# Fitting an antibody to a helical face of FliS

This site on FliS, a flagellar secretion chaperone from Simiduia, posed a problem of mixed chemistry. Its helices carried greasy leucines and isoleucines among acids and amides, so an antibody Fv had to cover nonpolar surface without stranding polar groups.

Target sequence: MIGRSNINAYTKVKNETSVESADAHRLIELLYDGALERIAQAKGAQTQGRIDIRGAKISHAVNIVMGLRDALDPDQGKDIADNLDALYDYIQRLLLSAHRESSLEKLDEAAGLLTQLSATWKEISPTH

Starting Fv: VH: QVQLVQSGAEVKKPGASVKVSCKAFGYTFAAFLIHWVRQAPGQGLEWVGWIFPYIGLTNYAQKFQGRVTMTRDTSISTAYMELSRLRSDDTAVYYCARSDLPRRAFDIWGQGTMVTVSS VL: DIQMTQSPSSVSASVGDRVTIACRASESVDSYLNWYQQRPGKAPQLLIYAASTLQSGVPSRFSGSGSGTDFTLTINSLQPEDFATYYCQQGYELRPTFGGGTKLEIK

Modelled complex:
């Protein structure tokens, strides 16, 4: 039951294309990976003193997380969608604060949460 | 009636492990965070960690990292906290509490489980 | 970690008194500040969330104020059932922290 609930939270991913269950699962997986890559690039830019690059990568990560929020389907469980949305909001706030404060710790916290989310999502295999 | 009901008191020796359960009633268990908060005799409240049952996501206080494991079984609406390598200063009442992330407040508390660690 | 400092650590008061309890955060928590009441031998109960919003069922004699780093809980007309320990808690981070508590005793 649990694996189907996770997939159902994103069943309303609606672009102008038909997206099968396996394709939708992969799209969410790619969003997690993309956000994590941008955070890693922001950390690298910070250690090199490249504040402009750090800001750009943090902005990209925030936009990717907004995509995760926009993909949530409250019709499949409003309380679940509300709590996931609030978790993503917290991650976005961490990223913005990390830039404002030059905080590697806040980048690491955001990456830690996204890493766990990604790992959990990858364990939920779409059925054939 | 929304409520959280915890397992009974435990007496343990140092070095042992304890697993406390927290069963939820009257709401969608998977949708809300379950926190664990402890209180040593005569002391204040100390946060141990949380689990988001929908996906099994956990977050632990640094002090407990490596000694605590939080799990859940959504089929019986139950959360668990296991604390290993117990010490006498782990003696406390352990509470589970529900929160929602939008409010980030603990609106429903279990009755507490006394864990006594004595040599 | 965001440290939460409560003052006073204890206060003696009479029924009918007005009591104010302070809570200070080591850095801004915006309005993510919650207050709990814990009666002896009981679990804590939520009184106020979001700094000033009363939880359902909480009497109107309780009020909260503040934002950022400085917060207060006020009890306007103390009743016998209000003698308890009060805790503040920041929810700004997903790793919440509690104040040390304020014990309110009958005079």
């Amino acid at each position: 039951m649990i694996g189907r609930s996770n997939i159902n939270a994103y069943t309303k991913v609606k672009n102008e294309t038909s997206v099968e269950s396996a394709d939708a699962h992969r799209l969410i997986e790619l969003l997690y990976d993309g956000a994590l890559e941008r955070i890693a690039q922001a950390k690298g830019a910070q250690t090199q003193g490249r504040i402009d690059i750090r800001g750009a990568k943090i902005s990209h990560a925030v936009n990717i997380v907004m995509g995760l929020r926009d993909a949530l389907d409250p019709d499949q469980g409003k309380d679940i969608a509300d709590n996931l949305d609030a978790l993503y909001d917290y991650i976005q706030r961490l990223l913005l604060s990390a830039h404002r404060e030059s905080s590697l710790e806040k980048l690491d916290e955001a990456a830690g949460l996204l890493t766990q989310l990604s790992a959990t999502w990858k364990e939920i295999s779409p059925t054939h | 009636q929304v409520q959280l009901v915890q397992s009974g008191a435990e007496v343990k020796k140092p070095g042992a492990s304890v697993k406390v359960s927290c069963k939820a009633f009257g709401y969608t268990f998977a949708a809300f965070l379950i926190h664990w908060v402890r209180q040593a005799p005569g002391q204040g409240l100390e946060w141990v960690g949380w689990i988001f049952p929908y996906i099994g996501l956990t977050n632990y206080a640094q002090k407990f990292q490596g000694r605590v494991t939080m799990t859940r079984d959504t089929s019986i609406s139950t959360a668990y906290m296991e604390l290993s390598r117990l010490r006498s200063d782990d003696t406390a009442v352990y509470y589970c509490a529900r929160s929602d992330l939008p409010r980030r407040a603990f609106d429903i508390w279990g009755q507490g489980t006394m864990v006594t660690v004595s040599s | 970690d965001i440290q939460m400092t409560q003052s006073p650590s204890s206060v003696s008061a009479s029924v009918g008194d007005r009591v104010t309890i302070a809570c200070r955060a080591s850095e801004s928590v915006d309005s993510y500040l919650n207050w709990y009441q814990q009666r002896p031998g009981k679990a804590p109960q939520l009184l106020i969330y979001a700094a000033s919003t009363l939880q359902s069922g909480v009497p109107s004699r309780f009020s909260g104020s503040g934002s950022g780093t400085d917060f207060t809980l006020t009890i306007n007309s103390l009743q016998p059932e209000d003698f308890a320990t009060y805790y503040c808690q920041q929810g700004y981070e997903l790793r919440p922290t509690f104040g040390g508590g304020t014990k309110l005793e009958i005079k």

All structures and outcomes here came from computational prediction, and real binding may differ. Residues are numbered sequentially along each chain.

## CDR-H2 and the target's C-terminal helix

The first candidate carried heavy-chain I55A, replacing an isoleucine that lay against target Leu117. Its predicted affinity came out ahead of the starting Fv's, and it became the working design. Ala55 touched target Thr120 and hydrogen-bonded to it through the backbone, while heavy-chain Leu57 reached target Leu113. Removing a side chain branched so near the backbone may have let the loop settle.

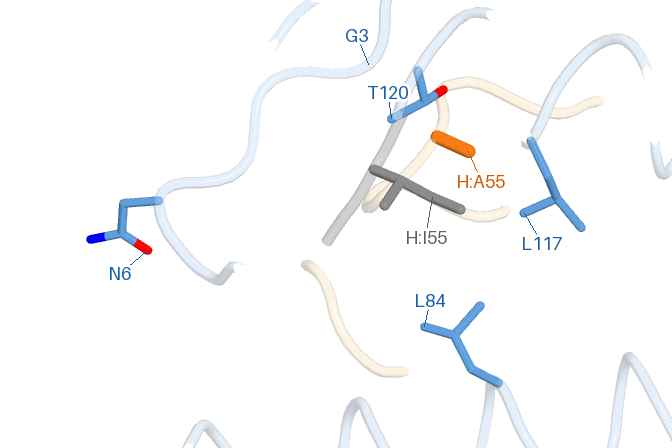
Heavy-chain I55A, with the old side chain gray, the new one orange, and target residues including Leu117 and Thr120 blue. These views use one predicted model apiece and draw its polar contacts as dashes; only those that persist from model to model count as bonds in the text.

Heavy-chain L57Y changed the leucine touching target Leu113 and Gln116. Under this replacement the modelled interface became weaker, so leucine stayed. Tyrosine kept both contacts and added target Gly112, but heavy-chain Ala55 no longer rested against target Thr120. In this version of the loop, the ring may have displaced its neighbour.

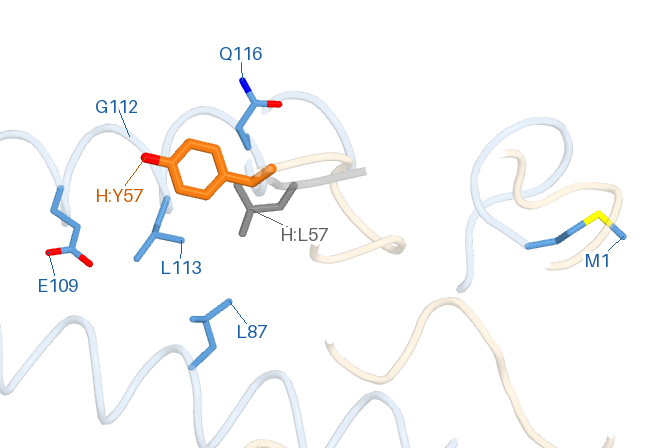
Heavy-chain L57Y beside target Gly112, Leu113 and Gln116.

## The CDR3 loops along the Asn83 helix of FliS

Light-chain L94G removed a side chain that leaned on target Tyr90. The takeaway was that predicted binding deteriorated sharply, and the candidate was dropped. Glycine made a backbone hydrogen bond to Tyr90, and heavy-chain Arg104 gained a salt bridge with target Asp89. These and other gains apparently could not repay the lost nonpolar packing.

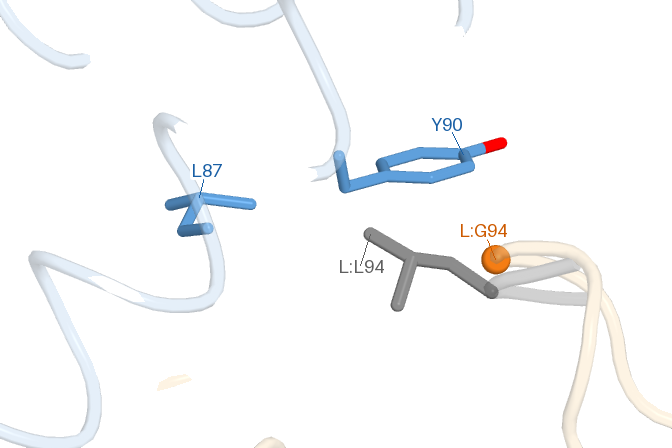
Light-chain L94G with target Leu87 and Tyr90.

Heavy-chain P102Y replaced a proline lying against target Asn83 and Ala86. This candidate was predicted to bind more strongly than the working design, and P102Y was carried forward with I55A. Tyr102 touched only Ala86, while light-chain Leu94 gained target Leu113. The benefit may have been indirect, with release from proline's rigid ring letting nearby loops adjust.

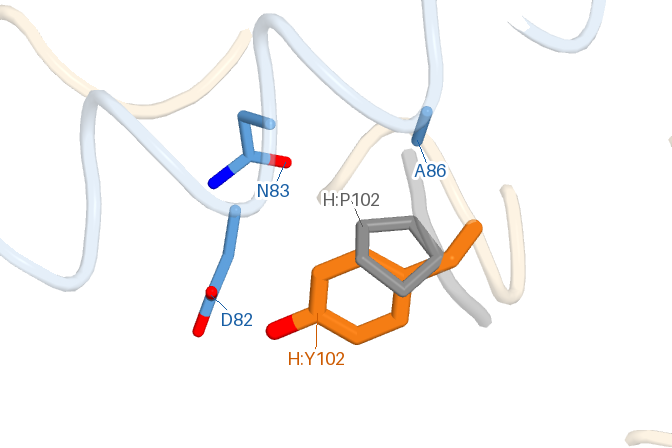
Heavy-chain P102Y near target Asp82, Asn83 and Ala86.

Light-chain L94E put an acid in place of the leucine now touching target Tyr90 and Leu113. The model expected greatly diminished binding, and leucine was retained. No reliable bound arrangement emerged. As with glycine, a nonpolar contact was probably lost, and burying a charge would have added to the cost.

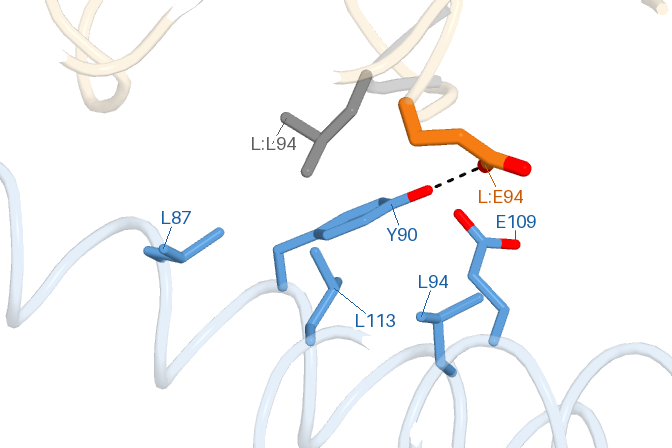
Light-chain L94E among target Tyr90, Glu109 and Leu113.

Heavy-chain D100L replaced an aspartate that only grazed target Asn83. With it introduced, computed affinity fell steeply, and the working design stood. The model could not place this Fv with any certainty. The aspartate's sparse contacts did not explain the loss, though it may have supported the shape of CDR-H3.

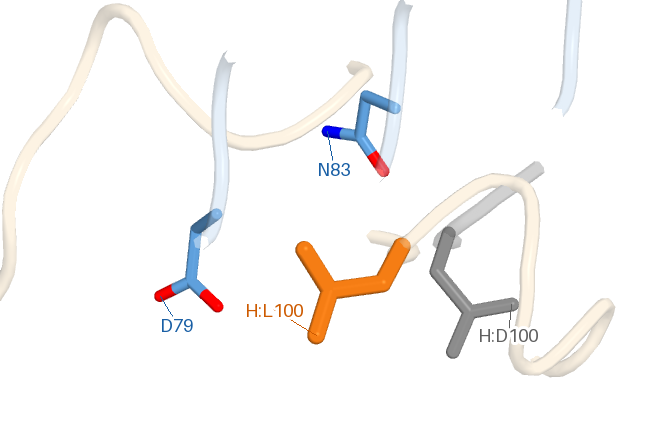
Heavy-chain D100L with target Asp79 and Asn83.

Heavy-chain L101I altered a leucine that touched target Asn83 and Leu87 and made a backbone hydrogen bond to Asn83. Its predicted affinity came out about even with the working design's, and it was not adopted. Isoleucine kept those interactions and added target Ala86, while light-chain Leu94 lost target Leu113. Either isomer seemed to fit.

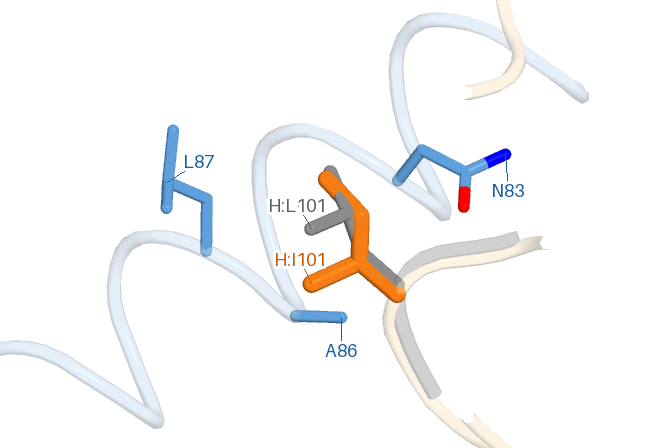
Heavy-chain L101I beside target Asn83, Ala86 and Leu87.

Light-chain Y92W enlarged a residue in marginal contact with target Tyr90. The modelled interface became neither clearly stronger nor weaker, so tyrosine stayed. Tryptophan lay against target Arg93 and formed a backbone hydrogen bond to it. Such contacts may be worth little where water competes for them.

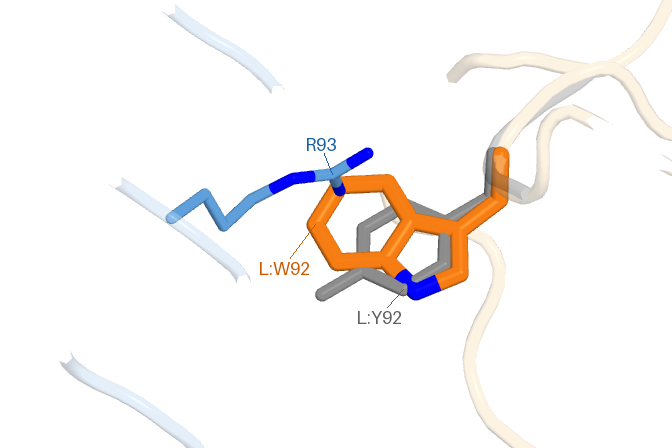
Light-chain Y92W with target Arg93.

Heavy-chain D100E lengthened the acid that brushed target Asn83. The upshot was a large deterioration in predicted binding, and the replacement was discarded. Glutamate still only brushed Asn83, so the contacts offered no explanation. Charge alone was evidently insufficient, which suggested that aspartate's exact reach mattered.

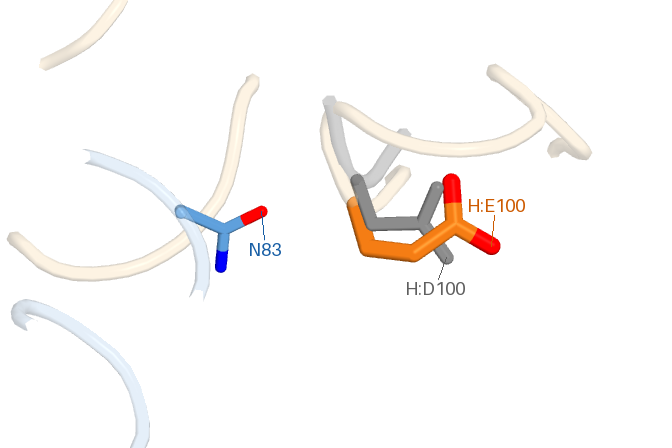
Heavy-chain D100E with target Asn83.

Heavy-chain R104L replaced an arginine that scarcely met target Tyr90. This candidate was predicted to bind far more weakly than the working design and was set aside. Leu104 found no lasting target contact, and light-chain Leu94 lost target Leu113, although heavy-chain Tyr102 gained target Asp82. Arginine may have helped organise the loops or complemented the target's acids.

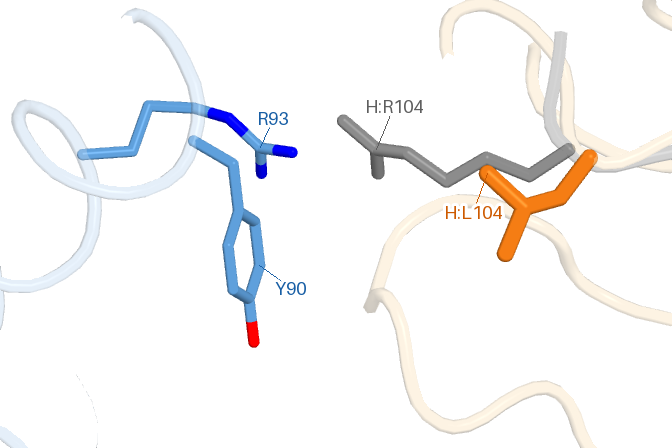
Heavy-chain R104L near target Tyr90 and Arg93.

## CDR-H1 and the surrounding loops

The next candidate combined heavy-chain T28V+F32Q+A55S+Y102F. Thr28 had skimmed target Asp79, Phe32 had rested on it, Ala55 had held target Thr120, and Tyr102 had covered target Ala86. Given these replacements, the model expected much diminished binding, and none was kept. It found no dependable complex, and the loss could not be assigned to any single change.

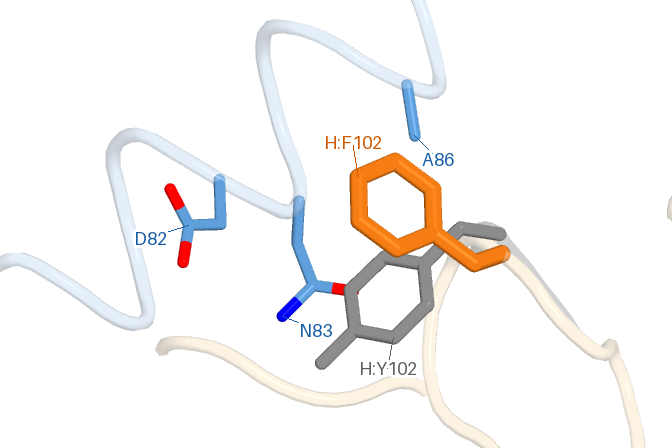
Heavy-chain Y102F, with the variant laid onto the earlier design's pose, near target Asp82, Asn83 and Ala86.

Heavy-chain A31S+Y54F+L57I+L101A spanned all three loops of that chain. Ala31 had touched target Asp79 and Ile80, and Tyr54 target Ile7, Ile80 and Leu84. Leu57 had met target Leu113 and Gln116, and Leu101 target Asn83 and Leu87. With the set introduced, predicted affinity fell greatly, and it was rejected. The Fv shifted, with Ser31 losing Ile80, Phe54 losing Ile7 and Leu84, and Ala101 losing Leu87, which Ile57 now touched. Trimming several packing groups at once may have unseated it.

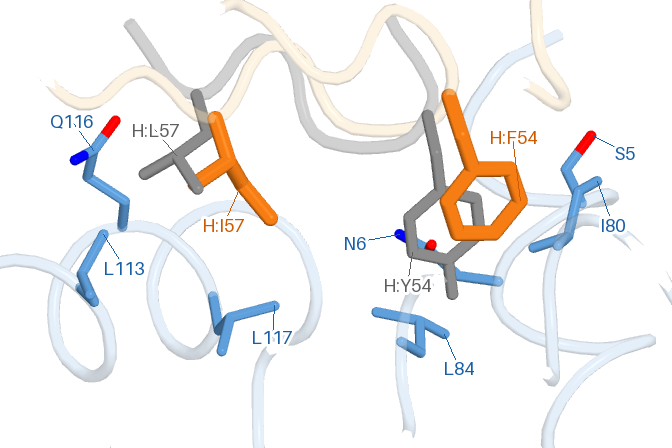
Heavy-chain Y54F+L57I with target Asn6, Ile80, Gln116 and Leu117.

Heavy-chain D100H placed an imidazole where aspartate lightly met target Asn83. Its computed affinity came out far behind the working design's, and aspartate again stayed. No trustworthy pose appeared. With leucine, glutamate and histidine all disfavoured, a structural role for the short acid seemed likely.

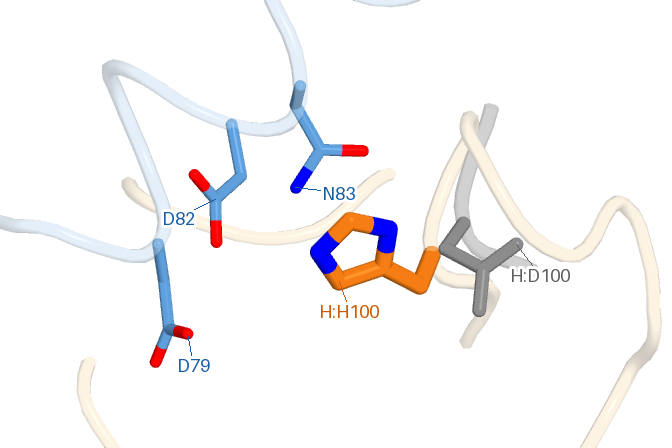
Heavy-chain D100H near target Asp79, Asp82 and Asn83.

Heavy-chain Y54F, now alone, removed the hydroxyl from a tyrosine that hydrogen-bonded to the backbone of target Ile7 and covered Ile80 and Leu84. The modelled interface was about as strong as before, and the working design was unchanged. Phenylalanine kept Ile80 and Leu84 and traded Ile7 for target Asn6. The ring appeared to matter more than the hydroxyl.

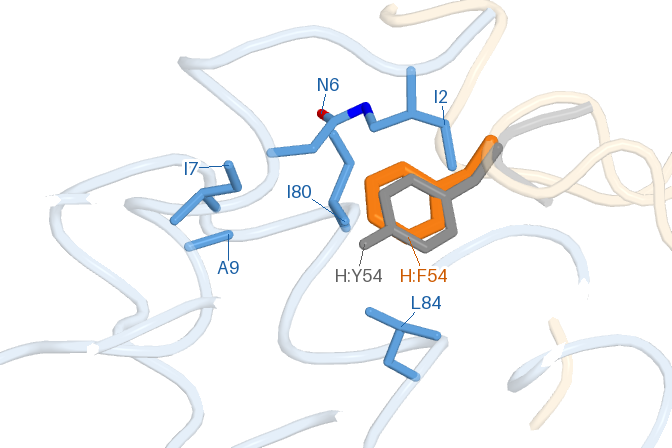
Heavy-chain Y54F among target Asn6, Ile7, Ile80 and Leu84.

Heavy-chain A31S+Y54F+Y102S came with light-chain Y32F. Heavy-chain Ala31 and Tyr54 had shared target Ile80 and Tyr102 had touched target Ala86, while light-chain Tyr32 had hardly reached target Arg93. The takeaway was a severe drop in predicted binding, and the set was dropped. Ser102 lost Ala86, and light-chain Phe32 had no stable partner. Since Y54F alone was neutral, the other replacements or their combination probably caused the loss.

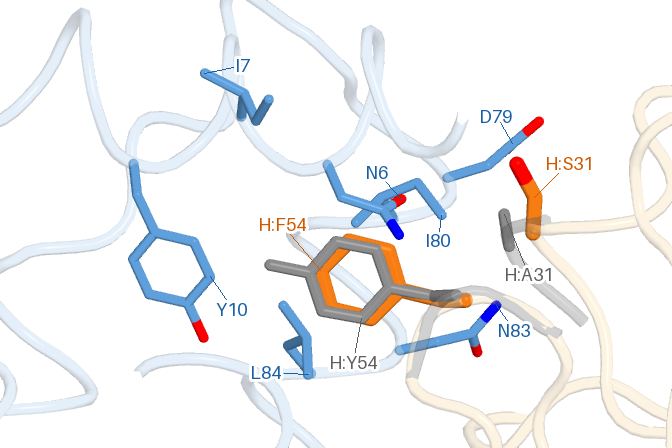
Heavy-chain A31S+Y54F with target Asp79, Ile80, Asn83 and Leu84.

Heavy-chain F32Y added a hydroxyl to the ring resting on target Asp79. This candidate was predicted to bind about as strongly as the working design and was not carried forward. Tyrosine hydrogen-bonded to Asp79, and heavy-chain Thr28 reached target Ile80. The new bond may merely have replaced bonds to water.

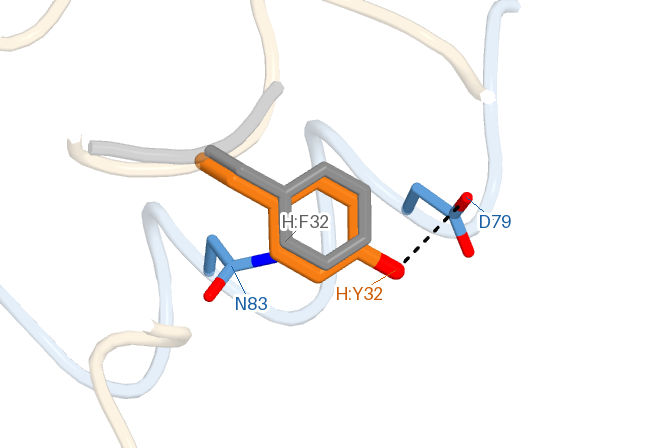
Heavy-chain F32Y beside target Asp79 and Asn83.

Heavy-chain L33G+A55L+L57Y came with light-chain E93N. Heavy-chain Leu33 had lacked a regular target partner, Ala55 had held target Thr120, and Leu57 had touched target Leu113 and Gln116. Light-chain Glu93 had only grazed target Tyr90. The model expected improved binding, and this candidate became the working design.

Heavy-chain Leu55 spread across target Gln116, Leu117 and Thr120, with a backbone hydrogen bond to Gln116. Tyr57 kept its predecessor's contacts, and Gly33 stayed off the target. Light-chain Asn93 settled against Tyr90. No replacement could be credited separately, but L57Y had been unfavourable alone, so its effect was either outweighed or altered by the others.

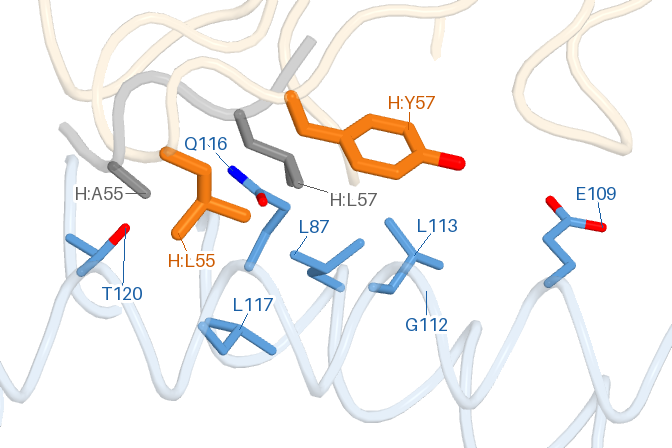
Heavy-chain A55L+L57Y along target Leu113, Gln116, Leu117 and Thr120.

## The whole interface

That last candidate was the best overall, with a well-defined modelled interface and predicted binding far better than the start's. It carried heavy-chain L33G+I55L+L57Y+P102Y and light-chain E93N.

Final Fv: VH: QVQLVQSGAEVKKPGASVKVSCKAFGYTFAAFGIHWVRQAPGQGLEWVGWIFPYLGYTNYAQKFQGRVTMTRDTSISTAYMELSRLRSDDTAVYYCARSDLYRRAFDIWGQGTMVTVSS VL: DIQMTQSPSSVSASVGDRVTIACRASESVDSYLNWYQQRPGKAPQLLIYAASTLQSGVPSRFSGSGSGTDFTLTINSLQPEDFATYYCQQGYNLRPTFGGGTKLEIK

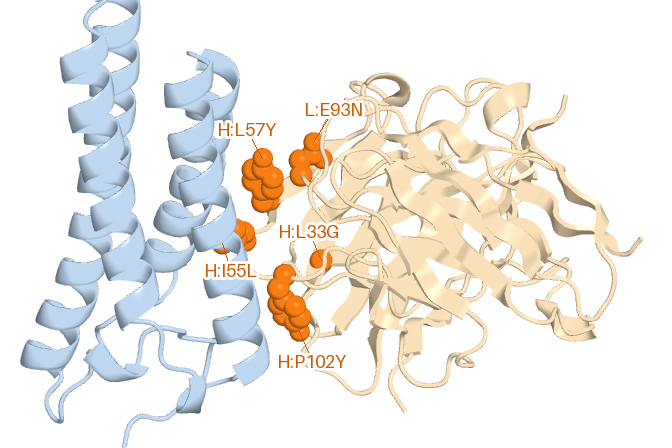
The final complex, with the target pale blue, the binder pale orange, and side chains that differ from the start as orange spheres.

The predictions favoured nonpolar cover for the helices. On the heavy chain, that meant an aromatic ring at 54 over target Ile80 and Leu84, with Phe52 alongside, leucine or isoleucine at 101 against target Leu87, and tyrosine rather than proline at 102. Backbone hydrogen bonds from heavy-chain positions 31 and 101 engaged target Asn83. At heavy-chain 55, alanine was preferred to isoleucine, while Leu55 and Tyr57 were favoured as part of the final combination. Light-chain 94 was best left as leucine against target Tyr90 and Leu113.

The predictions argued against glycine or an acid at light-chain 94, and against replacing heavy-chain Asp100 or Arg104, however little they touched the target. They also gave no reason to chase extra hydrogen bonds at the expense of nonpolar packing.